# Designing a minibinder against a DUF985 protein from Eggerthia catenaformis

The target was a DUF985 domain-containing protein from Eggerthia catenaformis, possibly one domain of it.

Target sequence: MNAQYWIDKLDLEPHIEGGYFKQTFVSSEYINLEDGRIREASSNILFLLTASNPSHLHRLKSEETWFYHYGHSLSIHMIYPDGHYECAKIGNGENELLSYTVKRNVIFGSSIDSDCDNDYSIVSCVVSPAFHYEDFEVFTQDELIKQYPHHRNIIKKMAYKKI

The site combined a strand region, including Tyr30 and Ile38, with a loop and helix spanning His132 to Glu134, and loops bearing Ile16 and Ile163. The binder had 63 residues and met this surface with two helices.

Starting sequence: NRELARQVRRIIDRLSAILDILYALAGAAGGETRDEIVEIIRGLRNISDAFYVLEFRLKMADN

Here is the predicted structure of the unmutated complex.
């Protein structure tokens, strides 16, 4: 089964950050955050990424947990506010995690490190508090390189050139 | 497309303000009234999300 089979079967749509998604759940419980935001407690998506269409570098004010379901393993690339880089690999291999939680305010994206452009991964992402575009920021390469020049190579790989 | 994106941003800002009022109403309401307000919020959030996608697409078109 190829990526297009799942895109059609699951009725996935393109996402601003990359890949294809469908929202599967939004909580009806609201929480009041200390900064004055009111948000649903959580939201979930199914997310399909391909080697040629990664999750580009972005930041959320919420925590985001990735749950591996099927396909190629993938790498979650993280640039922390203090500038250090971490990478977590999720998949079904011996040294791969089945799930990983990205902390809030971390710049991150994910890639499928394969020479085959059509290799894909299917995951679920749970965002707590729920995903709102007000809490979401996507970056250009130039913006990120100015702030994190040590990470030029990963930024050029993972961020949009223009927005 | 720059002017269109600016007008879309103005719409987004106003929808956000309306949603803030609706969240407060949902917090003050109970029972069936709260459920009705929650359903309205979900509809309005879908429309707001569509405007965010439109704004992004308009900005990308200038590349």
């Amino acid at each position: 089964m190829n990526a297009q089979y799942w895109i059609d079967k699951l009725d996935l749509e393109p996402h601003i950050e990359g890949g294809y998604f469908k929202q599967t759940f939004v909580s009806s419980e609201y929480i009041n955050l200390e900064d004055g935001r009111i948000r649903e407690a959580s939201s979930n998506i199914l997310f399909l990424l391909t080697a040629s269409n990664p999750s580009h570098l972005h930041r959320l004010k919420s925590e985001e947990t990735w749950f591996y379901h099927y396909g190629h393993s993938l790498s979650i690339h993280m640039i922390y506010p203090d500038g250090h880089y971490e990478c977590a690999k999720i998949g079904n291999g011996e040294n791969e995690l089945l799930s990983y939680t990205v902390k809030r305010n971390v710049i991150f994206g994910s890639s499928i490190d394969s020479d085959c452009d059509n290799d894909y991964s299917i995951v679920s992402c749970v965002v707590s508090p729920a995903f709102h575009y007000e809490d979401f920021e996507v970056f250009t390469q130039d913006e990120l390189i100015k702030q994190y020049p040590h990470h030029r190579n990963i930024i050029k790989k993972m961020a949009y050139k223009k927005i | 497309n720059r002017e269109l994106a600016r007008q879309v941003r103005r719409i987004i800002d106003r929808l956000s303000a309306i949603l803030d009022i609706l969240y407060a109403l949902a917090g003050a309401a109970g029972g069936e009234t709260r459920d009705e307000i929650v359903e309205i919020i979900r509809g309005l959030r879908n429309i707001s999300d569509a405007f965010y996608v439109l704004e992004f697409r308009l900005k990308m078109a200038d590349n």

All structures and binding outcomes here were computed, not measured. Each round made swaps in the best design so far, called the parent.

1. The swaps G27R (helix 1), V38I and V53P (both helix 2) together gave better predicted binding than the starting design. Where glycine had made no steady contact, Arg27 lay against the target's Asn32, Gly36 and Ile38 and hydrogen-bonded to its Leu33 backbone. The binder's Ile38 kept the target's Tyr30 and added its Ile38, while Pro53 kept the target's Ile16 and added Tyr133. The pose shifted, moving the binder's Tyr23 from the target's Tyr30 toward Arg37 and Arg39. No single swap could be credited, and all three entered the new parent.

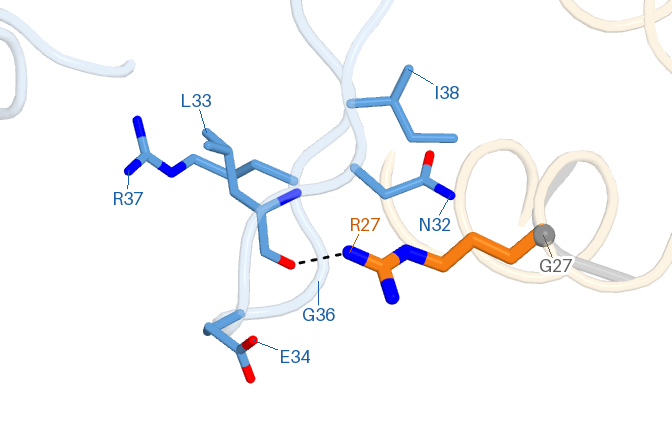
G27R beside target Asn32, Leu33, Gly36 and Ile38, with the old binder laid onto the new pose (old side chain gray, new orange, target residues blue). Here and below, any dashes link polar atoms that lie close in one sampled model; only those that persist from model to model count as bonds in the text.

2. Following R34Y in helix 2, the target was predicted to be bound better than by the parent. Arginine had only grazed the target's Tyr30, whereas tyrosine rested on its Asn32 and Ile38 and hydrogen-bonded to Asn32. A ring tipped with a hydroxyl probably suited this partly greasy, partly polar patch. The swap was carried forward.

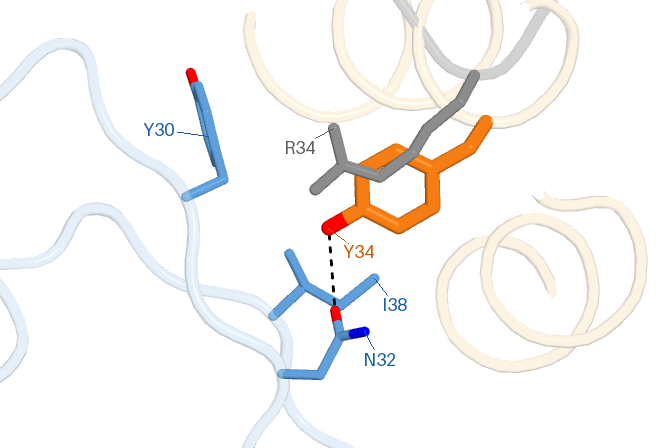
R34Y with target Tyr30, Asn32 and Ile38.

3. For predicted binding, R27M was neutral. Methionine gave up arginine's hydrogen bonds to the backbone of the target's Leu33 and Arg37, but still covered Asn32 and Gly36 and added Ile38. Contact along a long side chain apparently mattered more than charge. The parent kept Arg27.

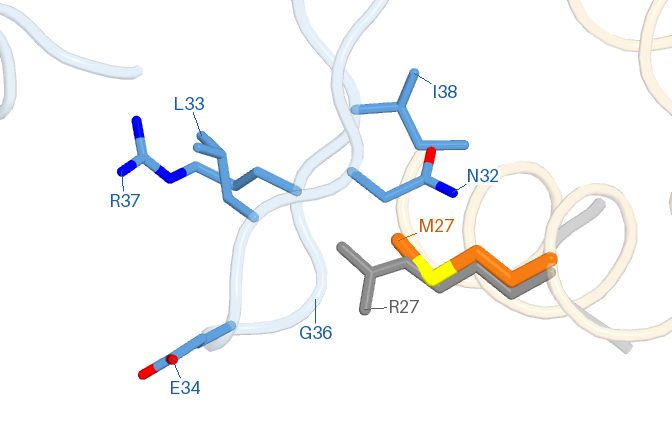
R27M with target Asn32, Leu33, Gly36, Arg37 and Ile38.

4. The S16Y form, altered in helix 1, performed on a par with the parent in the model. Serine had just brushed the target's Glu134, while tyrosine leaned on it and hydrogen-bonded to its backbone. The extra contact brought no clear gain, and Ser16 stayed.

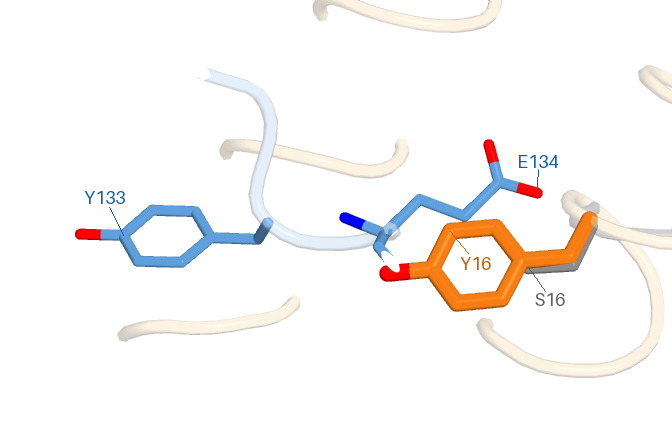
S16Y with target Tyr133 and Glu134.

5. Following R27Q, P53Y and N63D, predicted binding was far worse than the parent's. Gln27 lost arginine's backbone hydrogen bonds and only skimmed the target's Asn32 and Ile38. Tyr53 touched the target's Pro14 and Ile16 but left Tyr133, and Asp63, in the terminal loop, let go of the target's Lys162. The pose shifted, and the binder's Tyr23 lost the target's Arg37 and Arg39. The blame could not be divided, and all three swaps were dropped.

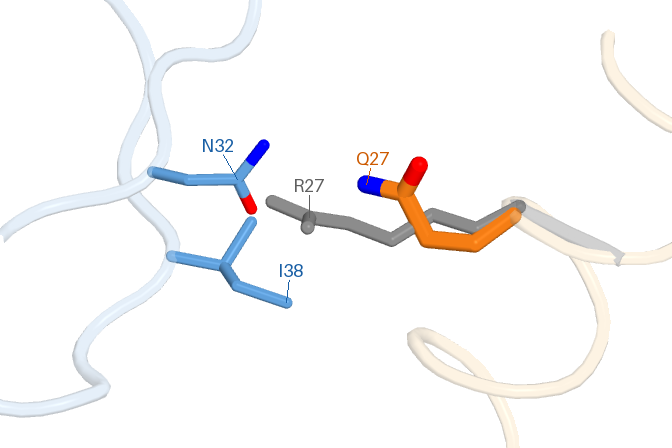
R27Q with target Asn32 and Ile38, the old binder laid onto the new pose.

6. For predicted binding, the combination of Y23W, R27K and P53A was severely detrimental. In helix 1, Tyr23 had lain along the target's Gly36, Arg37 and Ile38 and hydrogen-bonded to Arg39. Tryptophan, which lacks the hydroxyl, settled on Tyr30 and Ile38 instead. Lys27 and Ala53 made only glancing contact, and the binder's Tyr34 lost its bond to the target's Asn32. With several contacts weakened at once, no one swap could be singled out, and none was kept.

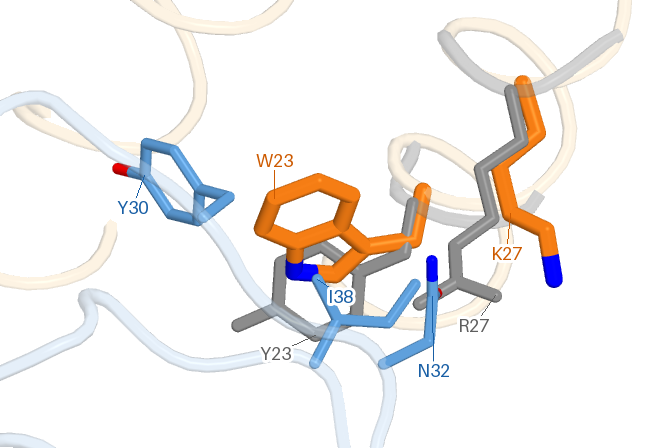
Y23W and R27K with target Tyr30, Asn32 and Ile38, the old binder laid onto the new pose.

7. The K59P form was predicted to perform far worse than the parent. Lysine, late in helix 2, had rested against the target's Ile163, which proline scarcely reached. Proline also lacks the backbone NH that a helix uses for hydrogen bonding, so it may have disturbed this end of the binder. Lys59 stayed.

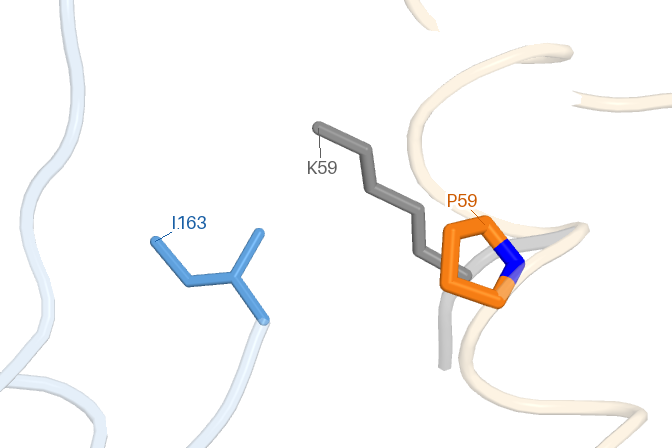
K59P with target Ile163.

8. Following Y34F, the target was expected to be bound worse than by the parent. Removing just the hydroxyl cost the hydrogen bond to the target's Asn32, and the ring was left only grazing its Ile38. The hydroxyl therefore seemed to hold the ring in place. Tyr34 stayed.

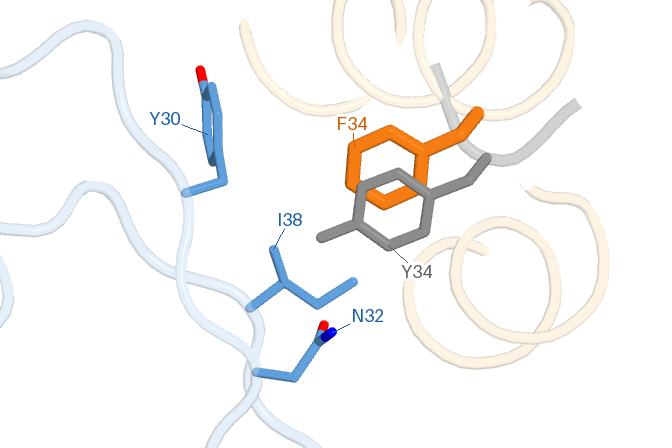
Y34F with target Tyr30, Asn32 and Ile38.

9. For predicted binding, R10E in helix 1 was neutral. Neither side chain made steady contact with the target, which probably explained why reversing the charge mattered so little. The parent was unchanged.

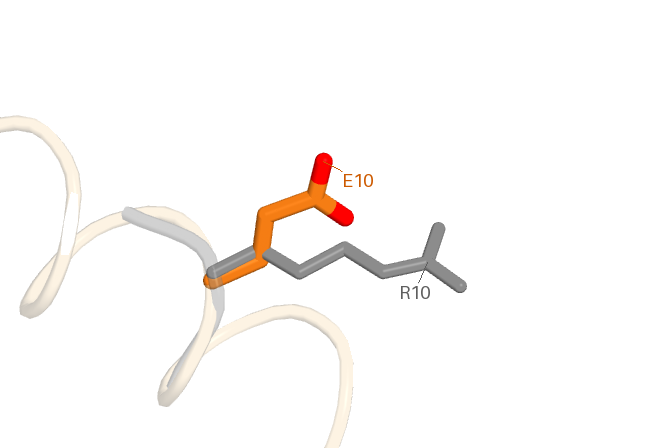
R10E, with no target residue close enough to be drawn.

10. The I41W form, altered in helix 2, performed far worse than the parent in the model. Isoleucine had only brushed the target's Ile38, while tryptophan pressed on both its Tyr30 and Ile38. However, the binder's Tyr23 lost the target's Arg37 and Arg39 and bonded to Asn32 instead. The bulky ring may have gained its contacts by disturbing the surrounding fit, and it was discarded.

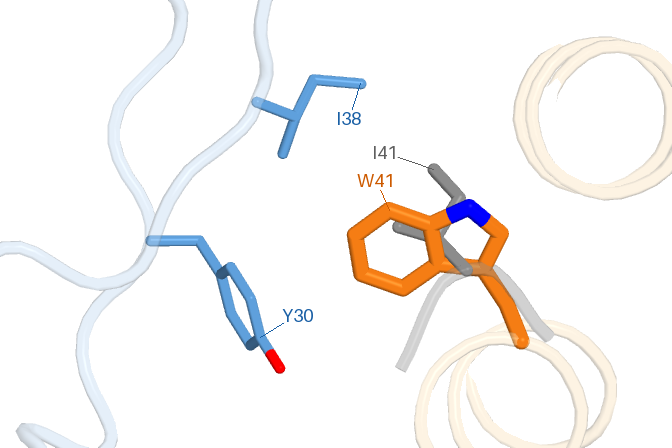
I41W with target Tyr30 and Ile38.

11. Following I38Y, the target was predicted to be bound about as well as by the parent. Tyrosine preserved isoleucine's contacts with the target's Tyr30 and Ile38 and added a hydrogen bond to Glu40. The position evidently had room for a ring, but the new bond brought no clear benefit. The parent kept isoleucine.

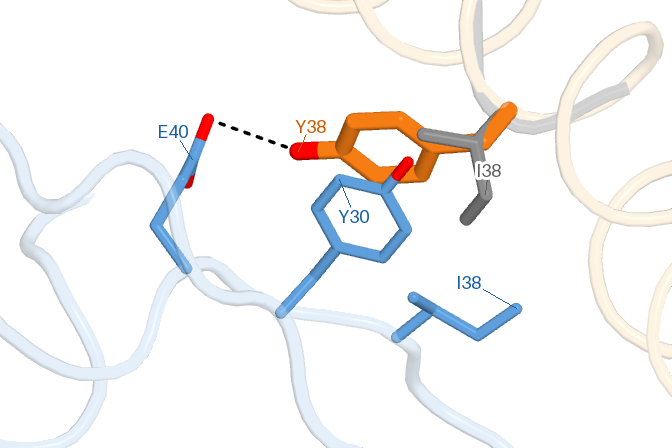
I38Y with target Tyr30, Ile38 and Glu40.

12. For predicted binding, Y52R in helix 2 was detrimental. Tyrosine had lain against the target's Tyr133 and Glu134. Arginine kept only Tyr133 and formed no salt bridge with the glutamate. A flat ring probably covered this surface better than a flexible, charged chain, and Tyr52 stayed.

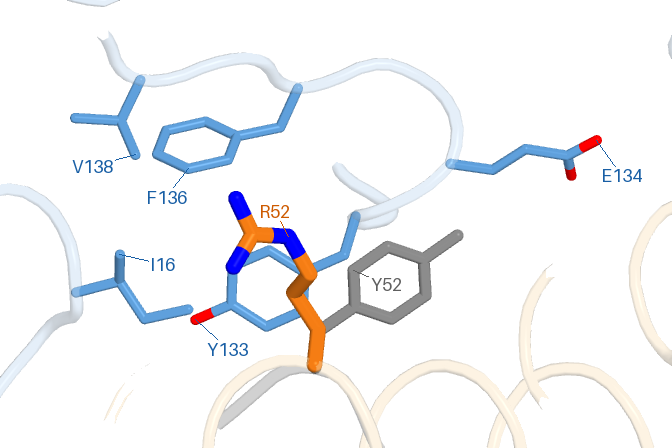
Y52R with target Ile16, Tyr133 and Glu134.

13. The form carrying Y23P, R27Y and M60D was predicted to perform far worse than the parent. Pro23 retained only the target's Ile38 and may have strained helix 1. Tyr27 made no steady contact, and Asp60, in helix 2, lost methionine's hydrophobic contact with the target's Ile163. Any of these losses could have contributed, and none of the swaps was kept.

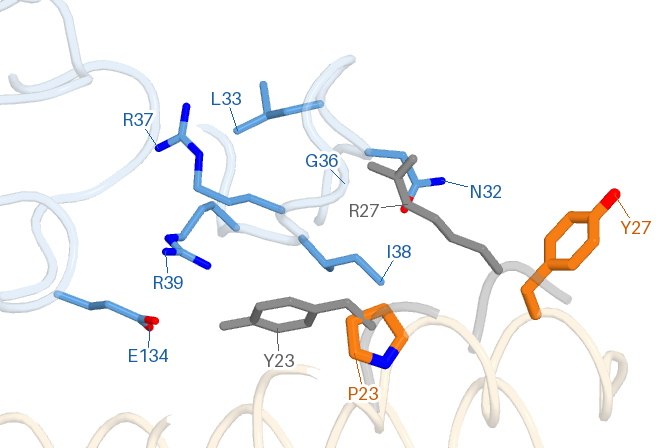
Y23P and R27Y with target Asn32, Gly36, Arg37, Ile38 and Arg39.

14. Following R27K alone, predicted binding was about as good as the parent's. In place of arginine's bonds to the target's Leu33 and Arg37, lysine hydrogen-bonded to the Gly36 backbone and lay against Asn32 and Ile38. This suggested that the loss in round 6 depended on the accompanying swaps. Arg27 stayed.

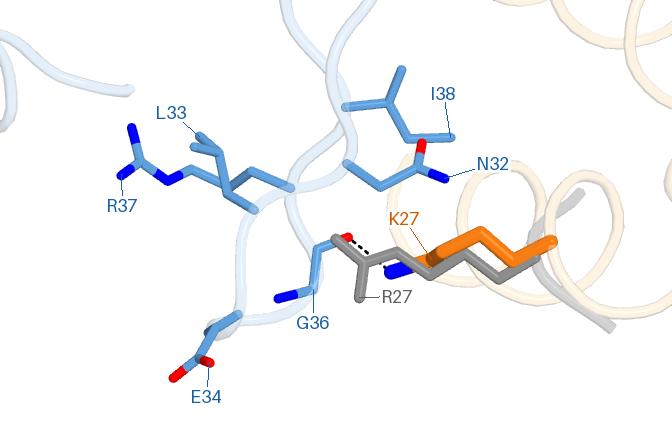
R27K with target Asn32, Leu33, Gly36, Arg37 and Ile38.

15. For predicted binding, D20S in helix 1 was neutral. Aspartate had sat near the like charge of the target's Glu134, and serine made no steady contact. Any repulsion was apparently mild, and the parent kept Asp20.

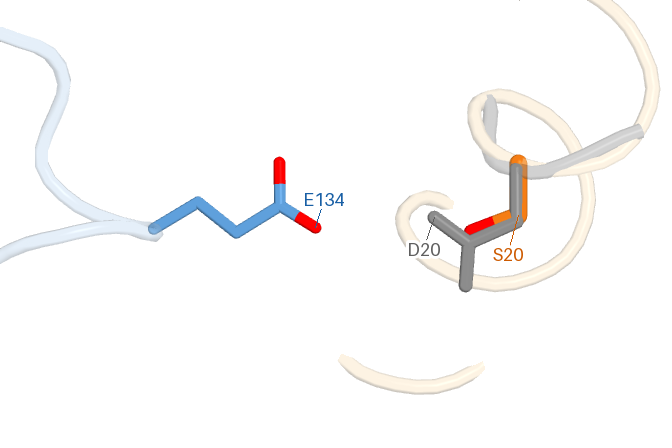
D20S with target Glu134.

16. The S16A form performed on a par with the parent in the model. Like serine, alanine only brushed the target's Glu134. Together with round 4, this suggested that position 16 was tolerant of both size and polarity. Ser16 stayed.

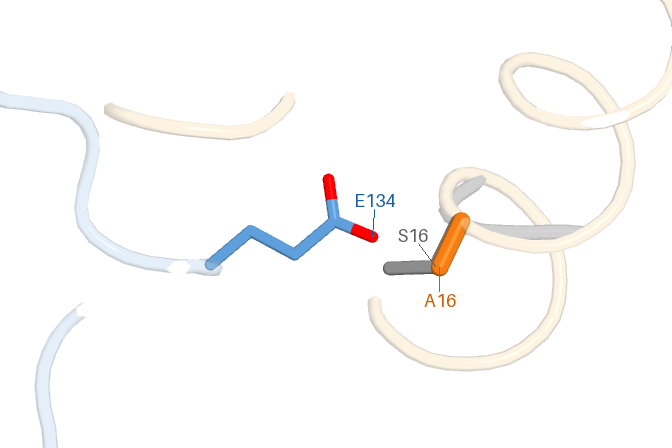
S16A with target Glu134.

17. Following R45Q in helix 2, the target was predicted to be bound better than by the parent. Arginine had rested on the target's His132, but close to the positive charge of its Arg39. Glutamine kept His132 and hydrogen-bonded to the backbone of the target's Ile38. A neutral amide probably helped by removing the repulsion while adding a bond, and the swap was kept.

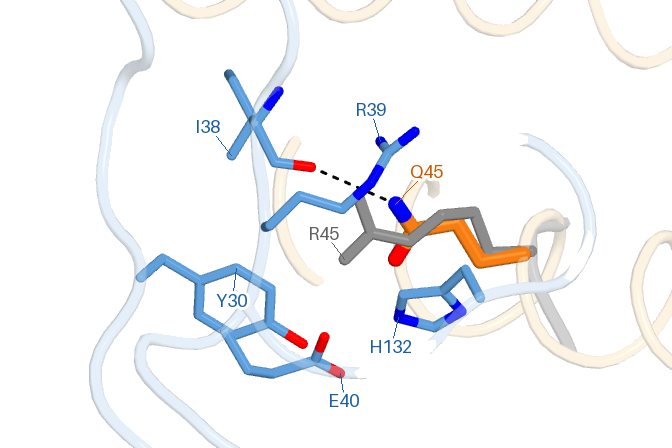
R45Q with target Ile38, Arg39 and His132.

The best design overall came from round 17 and carried G27R, R34Y, V38I, R45Q and V53P. It was predicted to bind far better than the starting design, with a confidently modelled interface.

Final sequence: NRELARQVRRIIDRLSAILDILYALARAAGGETYDEIIEIIRGLQNISDAFYPLEFRLKMADN

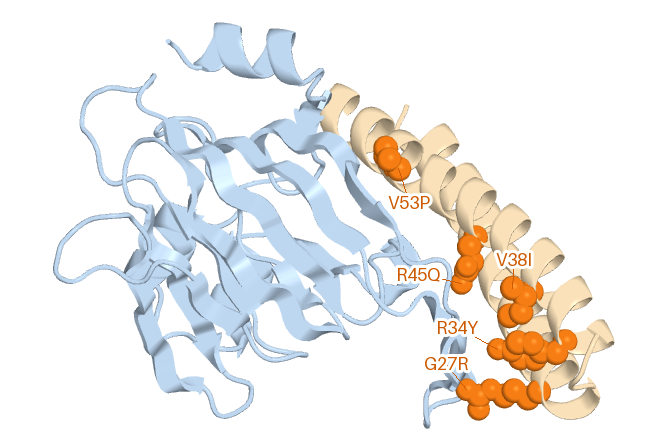
The final complex, with the target pale blue, the binder pale orange and side chains that differ from the start as orange spheres.

Against the target's strand region, the predictions favored tyrosine at binder position 34, with its hydroxyl on the target's Asn32, and neutral glutamine at 45, near the target's Arg39. They accepted a long, flexible side chain at 27 (arginine, lysine or methionine) and either isoleucine or tyrosine at 38. The binder's Tyr23 also lined this region, although it was never swapped alone.

Further along helix 2, the predictions favored tyrosine over arginine at 52, against the target's Tyr133. The binder's Asp49 met the target's His132 and Tyr133, while Pro53, Phe56 and Lys59 covered the hydrophobic surface that included the target's Ile16 and Ile163. Of these four, only Lys59 was tested by itself.

The predictions argued against tryptophan at 41, proline at 59, losing the hydroxyl at 34 and a positive charge at 45. Binder positions 10, 16 and 20 tolerated the swaps tried, and added contacts did not by themselves improve predicted binding.